Mutations in a minibinder directed at a halobacterial ferritin domain protein

The starting design is a helical minibinder of 94 residues that rests its second, third and fourth helices against a ferritin domain protein from Halobacteria. All structures and effects described here come from computational prediction, not measurement, and real binding may differ.

Target sequence: MDGMSVLEATRKECETEIDRLGSEKSLIASTDAQLNRNRVLAEAAIAEMHAHNTLILWADDEDDPTAAQIFREVAATEIDHYERVIALADSAPDDPNQSPNSLHKHLRNLEETPVRIGAGLLGRPLVSLRSLLQVINFFINEGNTAAADLFRDLRSETNATLERGVELLDAVCESNDEYEQARDAAVMTINVVYEVYTTDLEALGIDPKPIC

Starting design: SSLSDMSDEEREARRAEIRELLEAALRRFLAERAGFSDEAIDFYVDFMEENDGFDDLVELLVGSPLDLDDEYLDSLLDNNLGFFVNFVREKFGV

Folding the sequences together gives this model.
């Protein structure tokens, strides 16, 4: 078993959830039906700061020195993403270091190295890669080429983070059991995000399933 | 198999094929689901092209082993229906 097989198994198991999380309904859910420029930018910035804070927490607590270094490097990428997003906004979010949401509560409770990598560097980026397409589409339809291009760059860099997560699994996993722990963690992480998505849409009276 | 297993020529041919499939599906979708005129659809397709919107969707699909039949493409486009409809309504006053 290798890191690529973990990635492919995660995609296959979570195909439906990833597709739904990559819909325009995901933006409606995350903005609490206030789908506008300022709200989209604020939610994107908050997500980047949550990711930064989680990865720094892991980097400071991680026993595997290779994983700790990668967590610190990805944390630096996430805060760079935050800064680039707020540069487009009229103002920074009121509380960028707010308490963690359900996703980041889940992530910050993880302690095992393969589990952290599977959840934070595979599961989390897989959701982000699909949701960022909706952010890009939102800005294209607003005629905001600069914002669309920025989020295209962020998506490319998020894909690079996913690739680093796959490589890091191969560097740290010594058994099939550890690869399976990473896969299960990635799947669980996607399911946590999906549960929030369905709960938020149901609270708005919107069917989380596609038309069919 | 990933994009890394294809030659540069094979990857570009795949992208071109997907691009044509996406445009055909989008035109059918907007005509049948939203009831838009050919003029409104042409405007939106040109707008997508000008903003690299097809490129974003092509890159999503080019690495996929899936057959990109009409049912799959219609489902994919349905995930974006609100954006399409709202954009055309704003630009054409409908």
């Amino acid at each position: 078993m290798d890191g690529m097989s973990v990635l492919e198994a995660t995609r296959k198991e979570c195909e439906t959830e990833i597709d739904r999380l990559g819909s325009e309904k995901s933006l409606i859910a995350s903005t609490d039906a206030q789908l506008n420029r300022n709200r989209v930018l604020a939610e994107a910035a908050i997500a980047e700061m949550h990711a930064h804070n989680t990865l720094i927490l892991w980097a400071d607590d991680e026993d595997d020195p290779t994983a700790a270094q990668i967590f610190r490097e990805v944390a630096a990428t996430e805060i760079d993403h935050y800064e680039r997003v707020i540069a487009l906004a009229d103002s920074a979010p009121d509380d960028p270091n707010q308490s963690p949401n359900s996703l980041h509560k889940h992530l910050r409770n993880l302690e095992e190295t393969p589990v952290r990598i599977g959840a934070g560097l595979l599961g989390r980026p897989l959701v982000s890669l699909r949701s960022l397409l909706q952010v890009i589409n939102f800005f294209i339809n607003e005629g905001n080429t600069a914002a669309a291009d920025l989020f295209r760059d962020l998506r490319s860099e998020t894909n690079a983070t996913l690739e680093r997560g796959v490589e890091l699994l191969d560097a740290v996993c010594e058994s099939n059991d550890e690869y399976e722990q990473a896969r299960d963690a990635a799947v669980m992480t996607i399911n946590v995000v999906y549960e929030v998505y369905t709960t938020d849409l149901e609270a708005l009276g919107i069917d989380p399933k596609p038309i069919c | 198999s990933s994009l890394s297993d294809m030659s540069d020529e094979e990857r570009e041919a795949r992208r071109a094929e997907i691009r044509e499939l996406l445009e055909a599906a989008l035109r059918r979708f907007l005509a049948e689901r939203a009831g838009f005129s050919d003029e409104a659809i042409d405007f939106y397709v040109d707008f997508m092209e000008e903003n690299d919107g097809f490129d974003d969707l092509v890159e999503l699909l080019v690495g996929s082993p899936l057959d990109l039949d009409d049912e799959y493409l219609d489902s994919l486009l349905d995930n974006n229906l609100g954006f399409f409809v709202n954009f055309v309504r704003e630009k054409f006053g409908v």

The binder's Phe47 and Asn51 lie against target Ile140, its Asp56 forms a salt bridge with target Arg152, and its Phe83 sits among target Glu24, Leu35, Asn137 and Phe138. Each mutant is built on, and compared with, the best design so far, called the incumbent.

(1) The combined Y44N and D56Y change is predicted to hurt binding. In the incumbent, Tyr44 of helix 2 hydrogen-bonds to target Asn141, while Asp56 of helix 3 touches target Leu133 and pairs with Arg152. The mutant cannot be placed reliably. Tyrosine cannot keep the salt bridge, a plausible cause, although the two mutations are not separated.

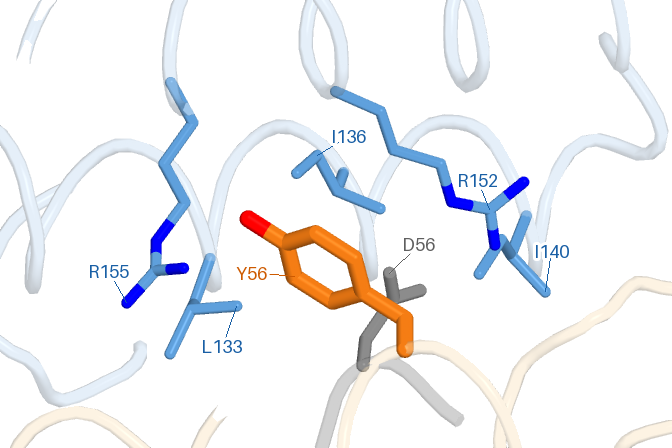
D56Y, overlaid on the earlier design's pose near target Leu133, Ile140 and Arg152, with the old side chain gray, the new one orange and target residues blue. Here and below, any dashes link polar atoms that lie close in one sampled model; only those that persist from model to model count as bonds in the text.

(2) For S64M, the prediction is essentially no effect on binding. Neither serine nor methionine at this loop position makes a lasting contact with the target, and the incumbent stays.

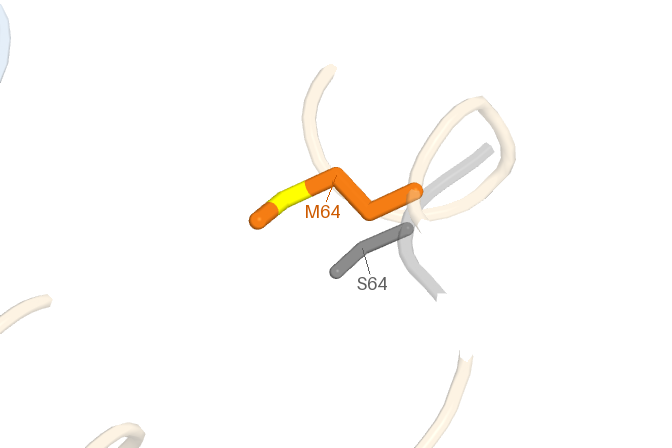
S64M, with no target residue near enough to draw.

(3) Following F47M, D56I and L81V, the modelled complex is less stable. No dependable pose emerges. The mutations remove the ring lying on target Ile140, the charge paired with Arg152, and a leucine in helix 4 that only grazes Glu24. Both mutants lacking Asp56 fare worse, which suggests, without proving, that its charge matters.

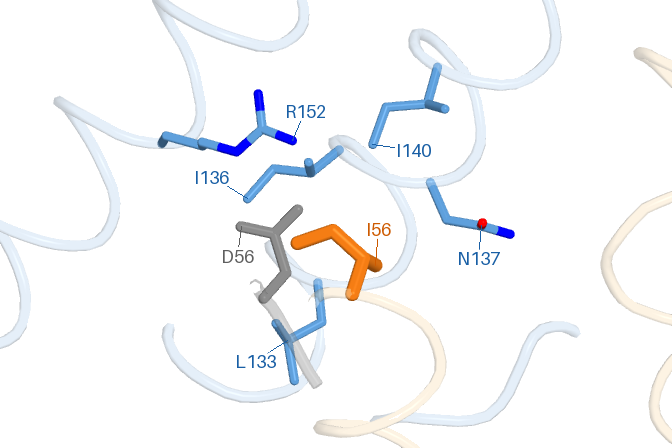
D56I beside target Leu133, Ile136 and Arg152.

(4) Evaluating L60A with F83K suggests poorer binding to the target. Leu60 of helix 3 had rested on target Arg130, and Phe83 of helix 4 against Leu35, Phe138 and their neighbours. The mutant's placement is uncertain. Alanine offers less surface and lysine brings charge to a partly hydrophobic site, so either could be responsible.

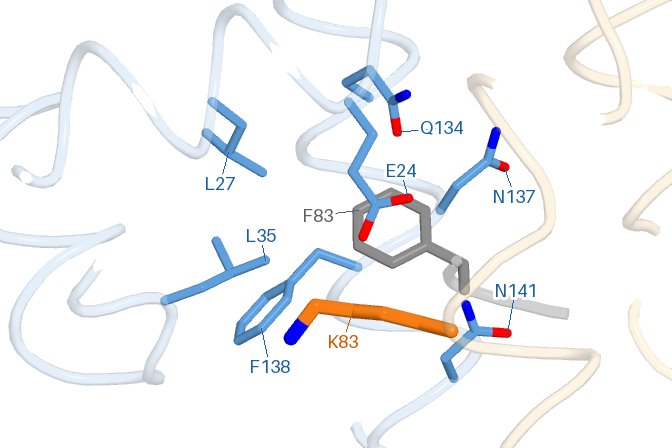
F83K among target Glu24, Leu35, Asn137 and Phe138.

(5) The N51D change is expected to hurt binding. Asn51 of helix 2 lies on target Ile140 and makes a backbone hydrogen bond to Arg152, whereas the mutant has no reliable pose. Aspartate is nearly the same shape, so the likely cost is a charge pressed against Ile140, despite the arginine nearby.

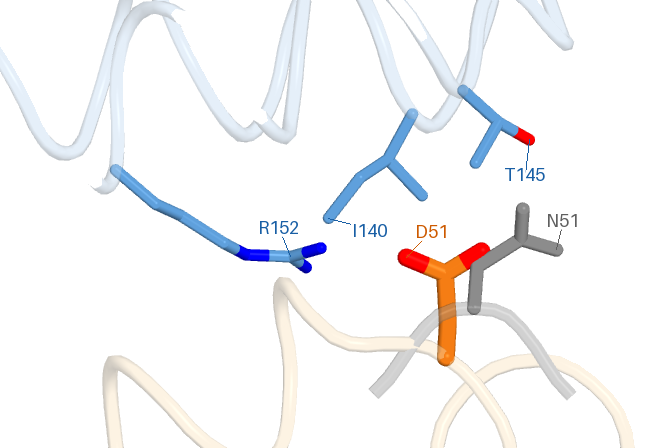
N51D, overlaid on the earlier design's pose near target Ile140, Thr145 and Arg152.

(6) For E20A, Y44L and G53L together, the prediction is greatly enhanced binding. In helix 3, Gly53 scarcely reached the target, but Leu53 settles on target Ile140. This hydrophobic pairing may explain the gain, though it is not tested alone. Position 20 remains out of contact, and Leu44 gives up the hydrogen bond to Asn141, which thus appears dispensable. Elsewhere, binder Gly63, Pro65 and Tyr72 reach target Arg11, Glu8 and Glu15 respectively, while Gly82 and Phe87 lose contacts. This mutant becomes the incumbent.

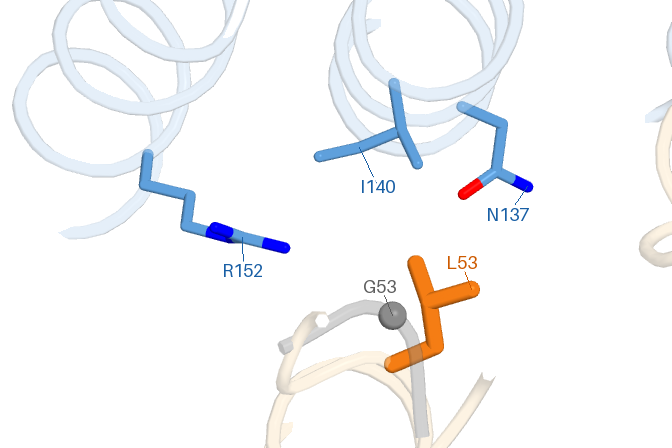
G53L beside target Asn137, Ile140 and Arg152.

(7) Following S1H and F47Y, the complex is predicted to be more stable. Ser1 only brushed target Met4 and Glu8, and His1 holds no contact. Tyr47 lies on target Ile140 as phenylalanine did, so the contacts do not explain the improvement. Both mutations are carried forward.

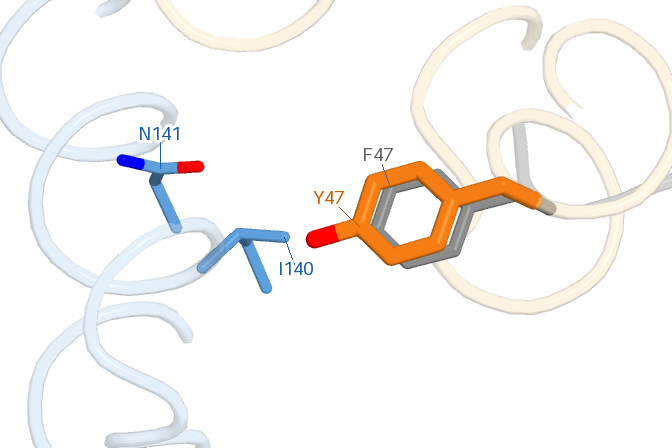
F47Y beside target Ile140 and Asn141.

(8) Modelling S64R with Y72F suggests much poorer binding to the target. Ser64 had lightly touched target Arg11, and Tyr72 of helix 4 had rested on Glu15. The mutant finds no convincing pose. A new arginine near target Arg11 and Arg130 may be repelled, though loss of the tyrosine hydroxyl could also contribute.

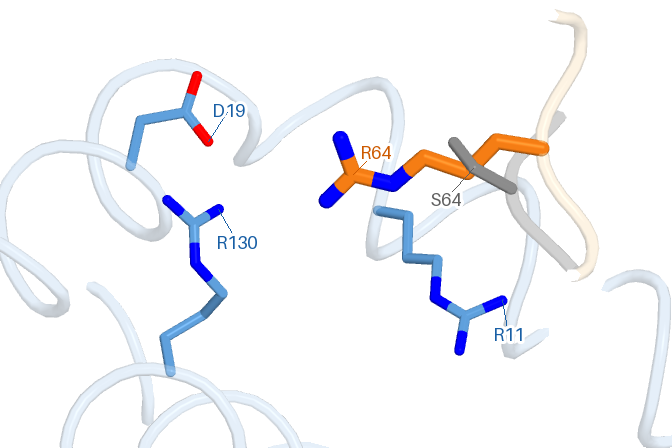
S64R near target Arg11, Asp19 and Arg130.

(9) The paired F83S and F87M change is predicted to be about neutral for binding. Ser83 abandons the ring's broad packing, but keeps the backbone hydrogen bond to target Glu24 and adds a hydrogen bond to Asn141. Binder Gly82 also regains its bond to Glu24, while Met87 loses a marginal contact with Asn141. Polar contacts may offset the lost packing, so mutant 4 probably does not reflect a strict need for the ring. The incumbent stays.

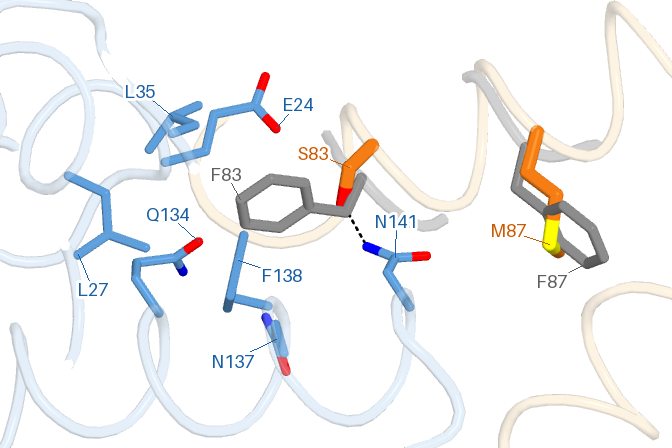
F83S and F87M, with target Glu24, Leu35, Phe138 and Asn141.

(10) For G63E with L66R, the prediction is enhanced binding. At the end of helix 3, Glu63 replaces glycine's backbone hydrogen bond to target Arg11 with packing and a salt bridge. In the following loop, Leu66 had touched target Lys12 and Glu15, and Arg66 keeps the Glu15 contact while pairing with Asp19. Binder Tyr72 also bonds to Asp19 and Gly82 to Glu24, although a few packing contacts lapse. Complementary charge is the likely benefit, and both mutations enter the incumbent.

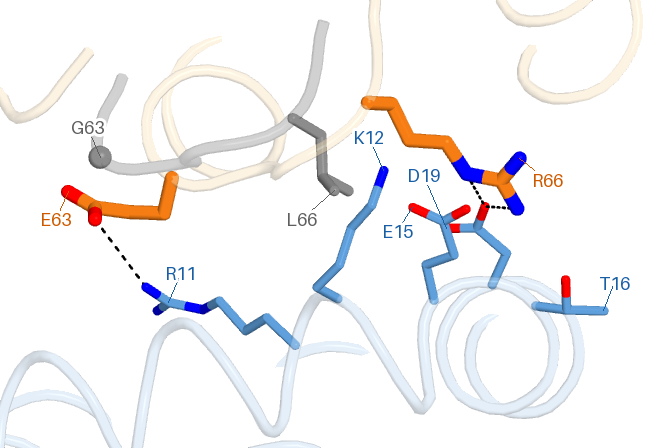
G63E and L66R, with target Arg11, Lys12, Glu15 and Asp19.

(11) Following N51Y, L53Y and E63R, the modelled complex is far less stable. Tyr51 preserves asparagine's contacts, but Tyr53 leaves target Ile140 to lie against and hydrogen-bond with Asn137, which binder Phe83 no longer touches. Arg63 turns the salt bridge with target Arg11 into a meeting of like charges. Repulsion and lost hydrophobic packing are both credible causes.

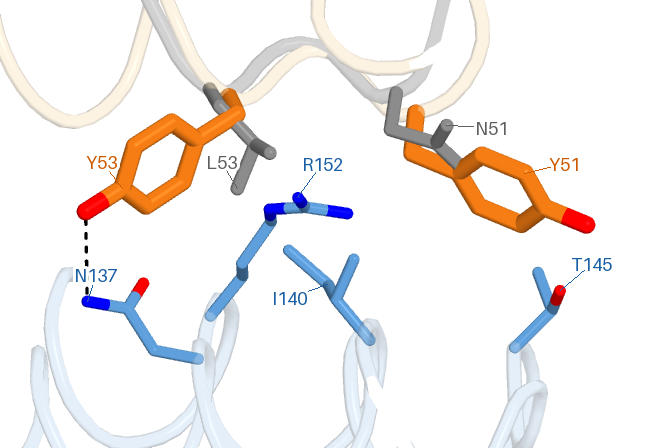
N51Y and L53Y, with target Asn137, Ile140 and Arg152.

(12) Assessing S64E suggests better binding to the target. Where serine had no lasting contact, Glu64 lies along target Arg11 and forms a salt bridge with Arg130. Binder Glu63 moves its salt bridge to Arg155, holding Arg11 through a backbone hydrogen bond, and binder Arg33 reaches Cys212. A preference for negative charge here would also fit the neutral result with methionine and the poor one involving arginine. This mutant becomes the incumbent.

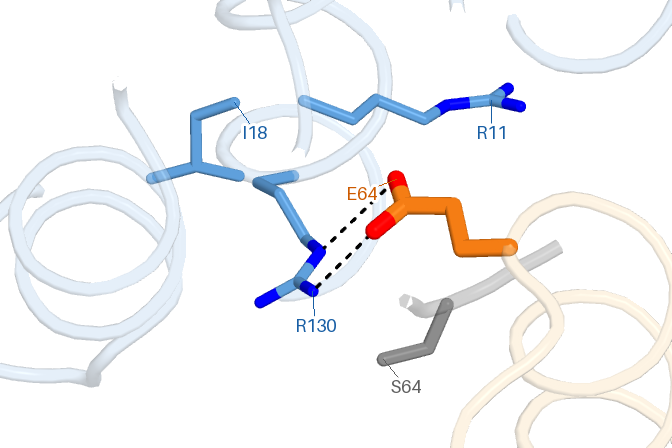
S64E beside target Arg11, Ile18 and Arg130.

(13) The S75Q change is expected to be roughly neutral for binding. Ser75 of helix 4 makes no regular contact, and the longer glutamine only skims target Asp19, Pro210 and Cys212, apparently too lightly to matter. It is not retained.

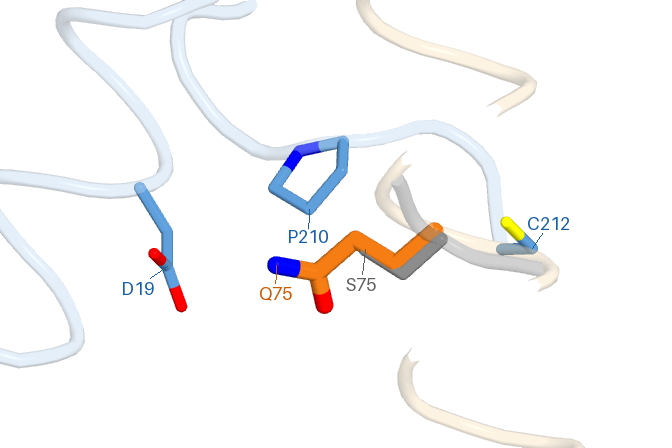
S75Q near target Asp19, Pro210 and Cys212.

(14) For A24P, Y47H and L76Q, the prediction is reduced binding. In the incumbent, Tyr47 both covers target Ile140 and hydrogen-bonds to its backbone, whereas His47 hardly reaches it. Pro24, though out of contact, may disturb helix 1. Gln76 gains a hydrogen bond to target Asp19 and binder Leu3 finds new packing, but Glu63 loses Arg155 and Glu64 no longer lies along Arg11. The losses seem to outweigh the gains, and no single mutation can be blamed.

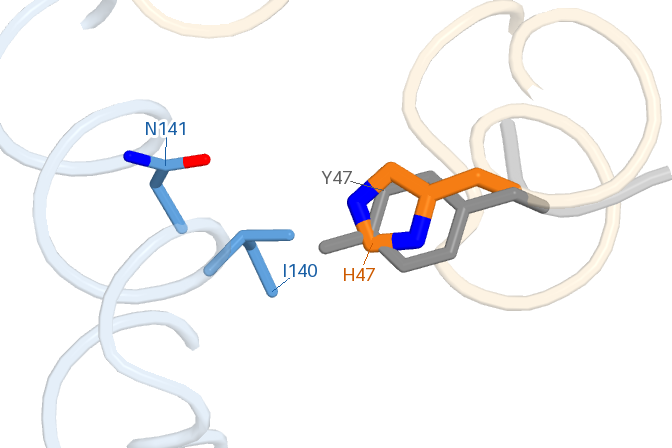
Y47H beside target Ile140 and Asn141.

(15) Following S4I, the complex is predicted to be about equally stable. Ser4, in the N-terminal loop, has no persistent contact, and isoleucine merely brushes target Met4. The incumbent stays.

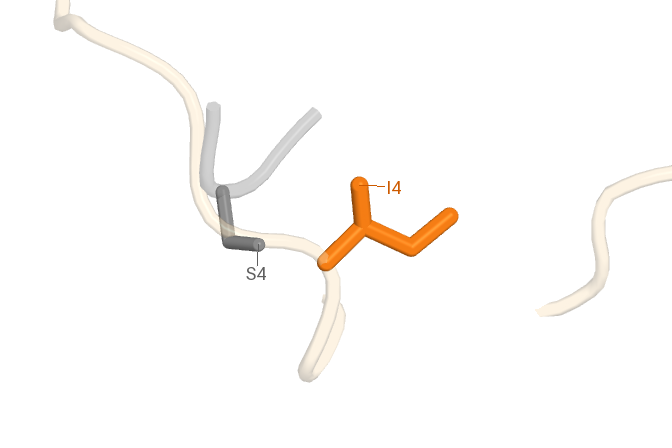
S4I, with the old binder overlaid on the new pose and no target residue near enough to draw.

The best design overall is mutant 12, which carries S1H, E20A, Y44L, F47Y, G53L, G63E, S64E and L66R. It is predicted to bind far better than the starting design, and its interface is modelled with confidence.

Final design: HSLSDMSDEEREARRAEIRALLEAALRRFLAERAGFSDEAIDFLVDYMEENDLFDDLVELLVEEPRDLDDEYLDSLLDNNLGFFVNFVREKFGV

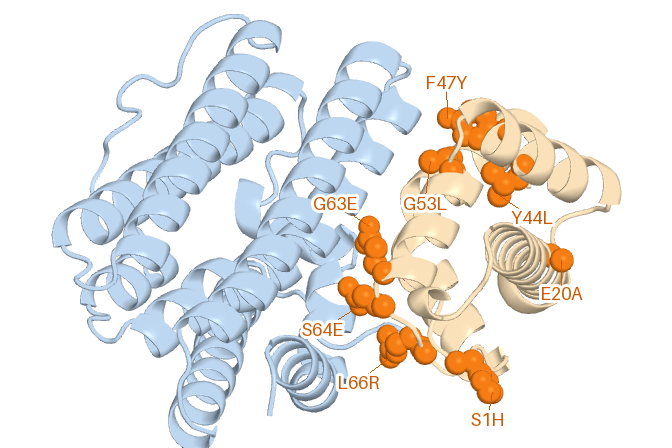
The final complex, with the target pale blue, the binder pale orange and side chains that differ from the start as orange spheres.

The predictions favor a binder that surrounds target Ile140 with uncharged side chains: tyrosine or phenylalanine at 47, asparagine at 51 and leucine at 53, joined by Phe84. They also favor matched charges, with binder Asp56, Glu63 and Glu64 facing target Arg152, Arg155 and Arg130, and binder Arg66 facing target Glu15 and Asp19. Binder Leu60 rests on target Arg130. In helix 4, Asn79, Asn80 and Gly82 supply hydrogen bonds to target Glu24, Gln134 and Asn137, while position 83 appears to accept either a ring or a small polar side chain.

The predictions argue against aspartate at 51 and, less directly because other mutations accompanied them, against arginine at 63 or 64, loss of the acid at 56, histidine at 47, tyrosine at 53 and lysine at 83. Side chains that only graze the target, as at 4 and 75, bring no predicted benefit.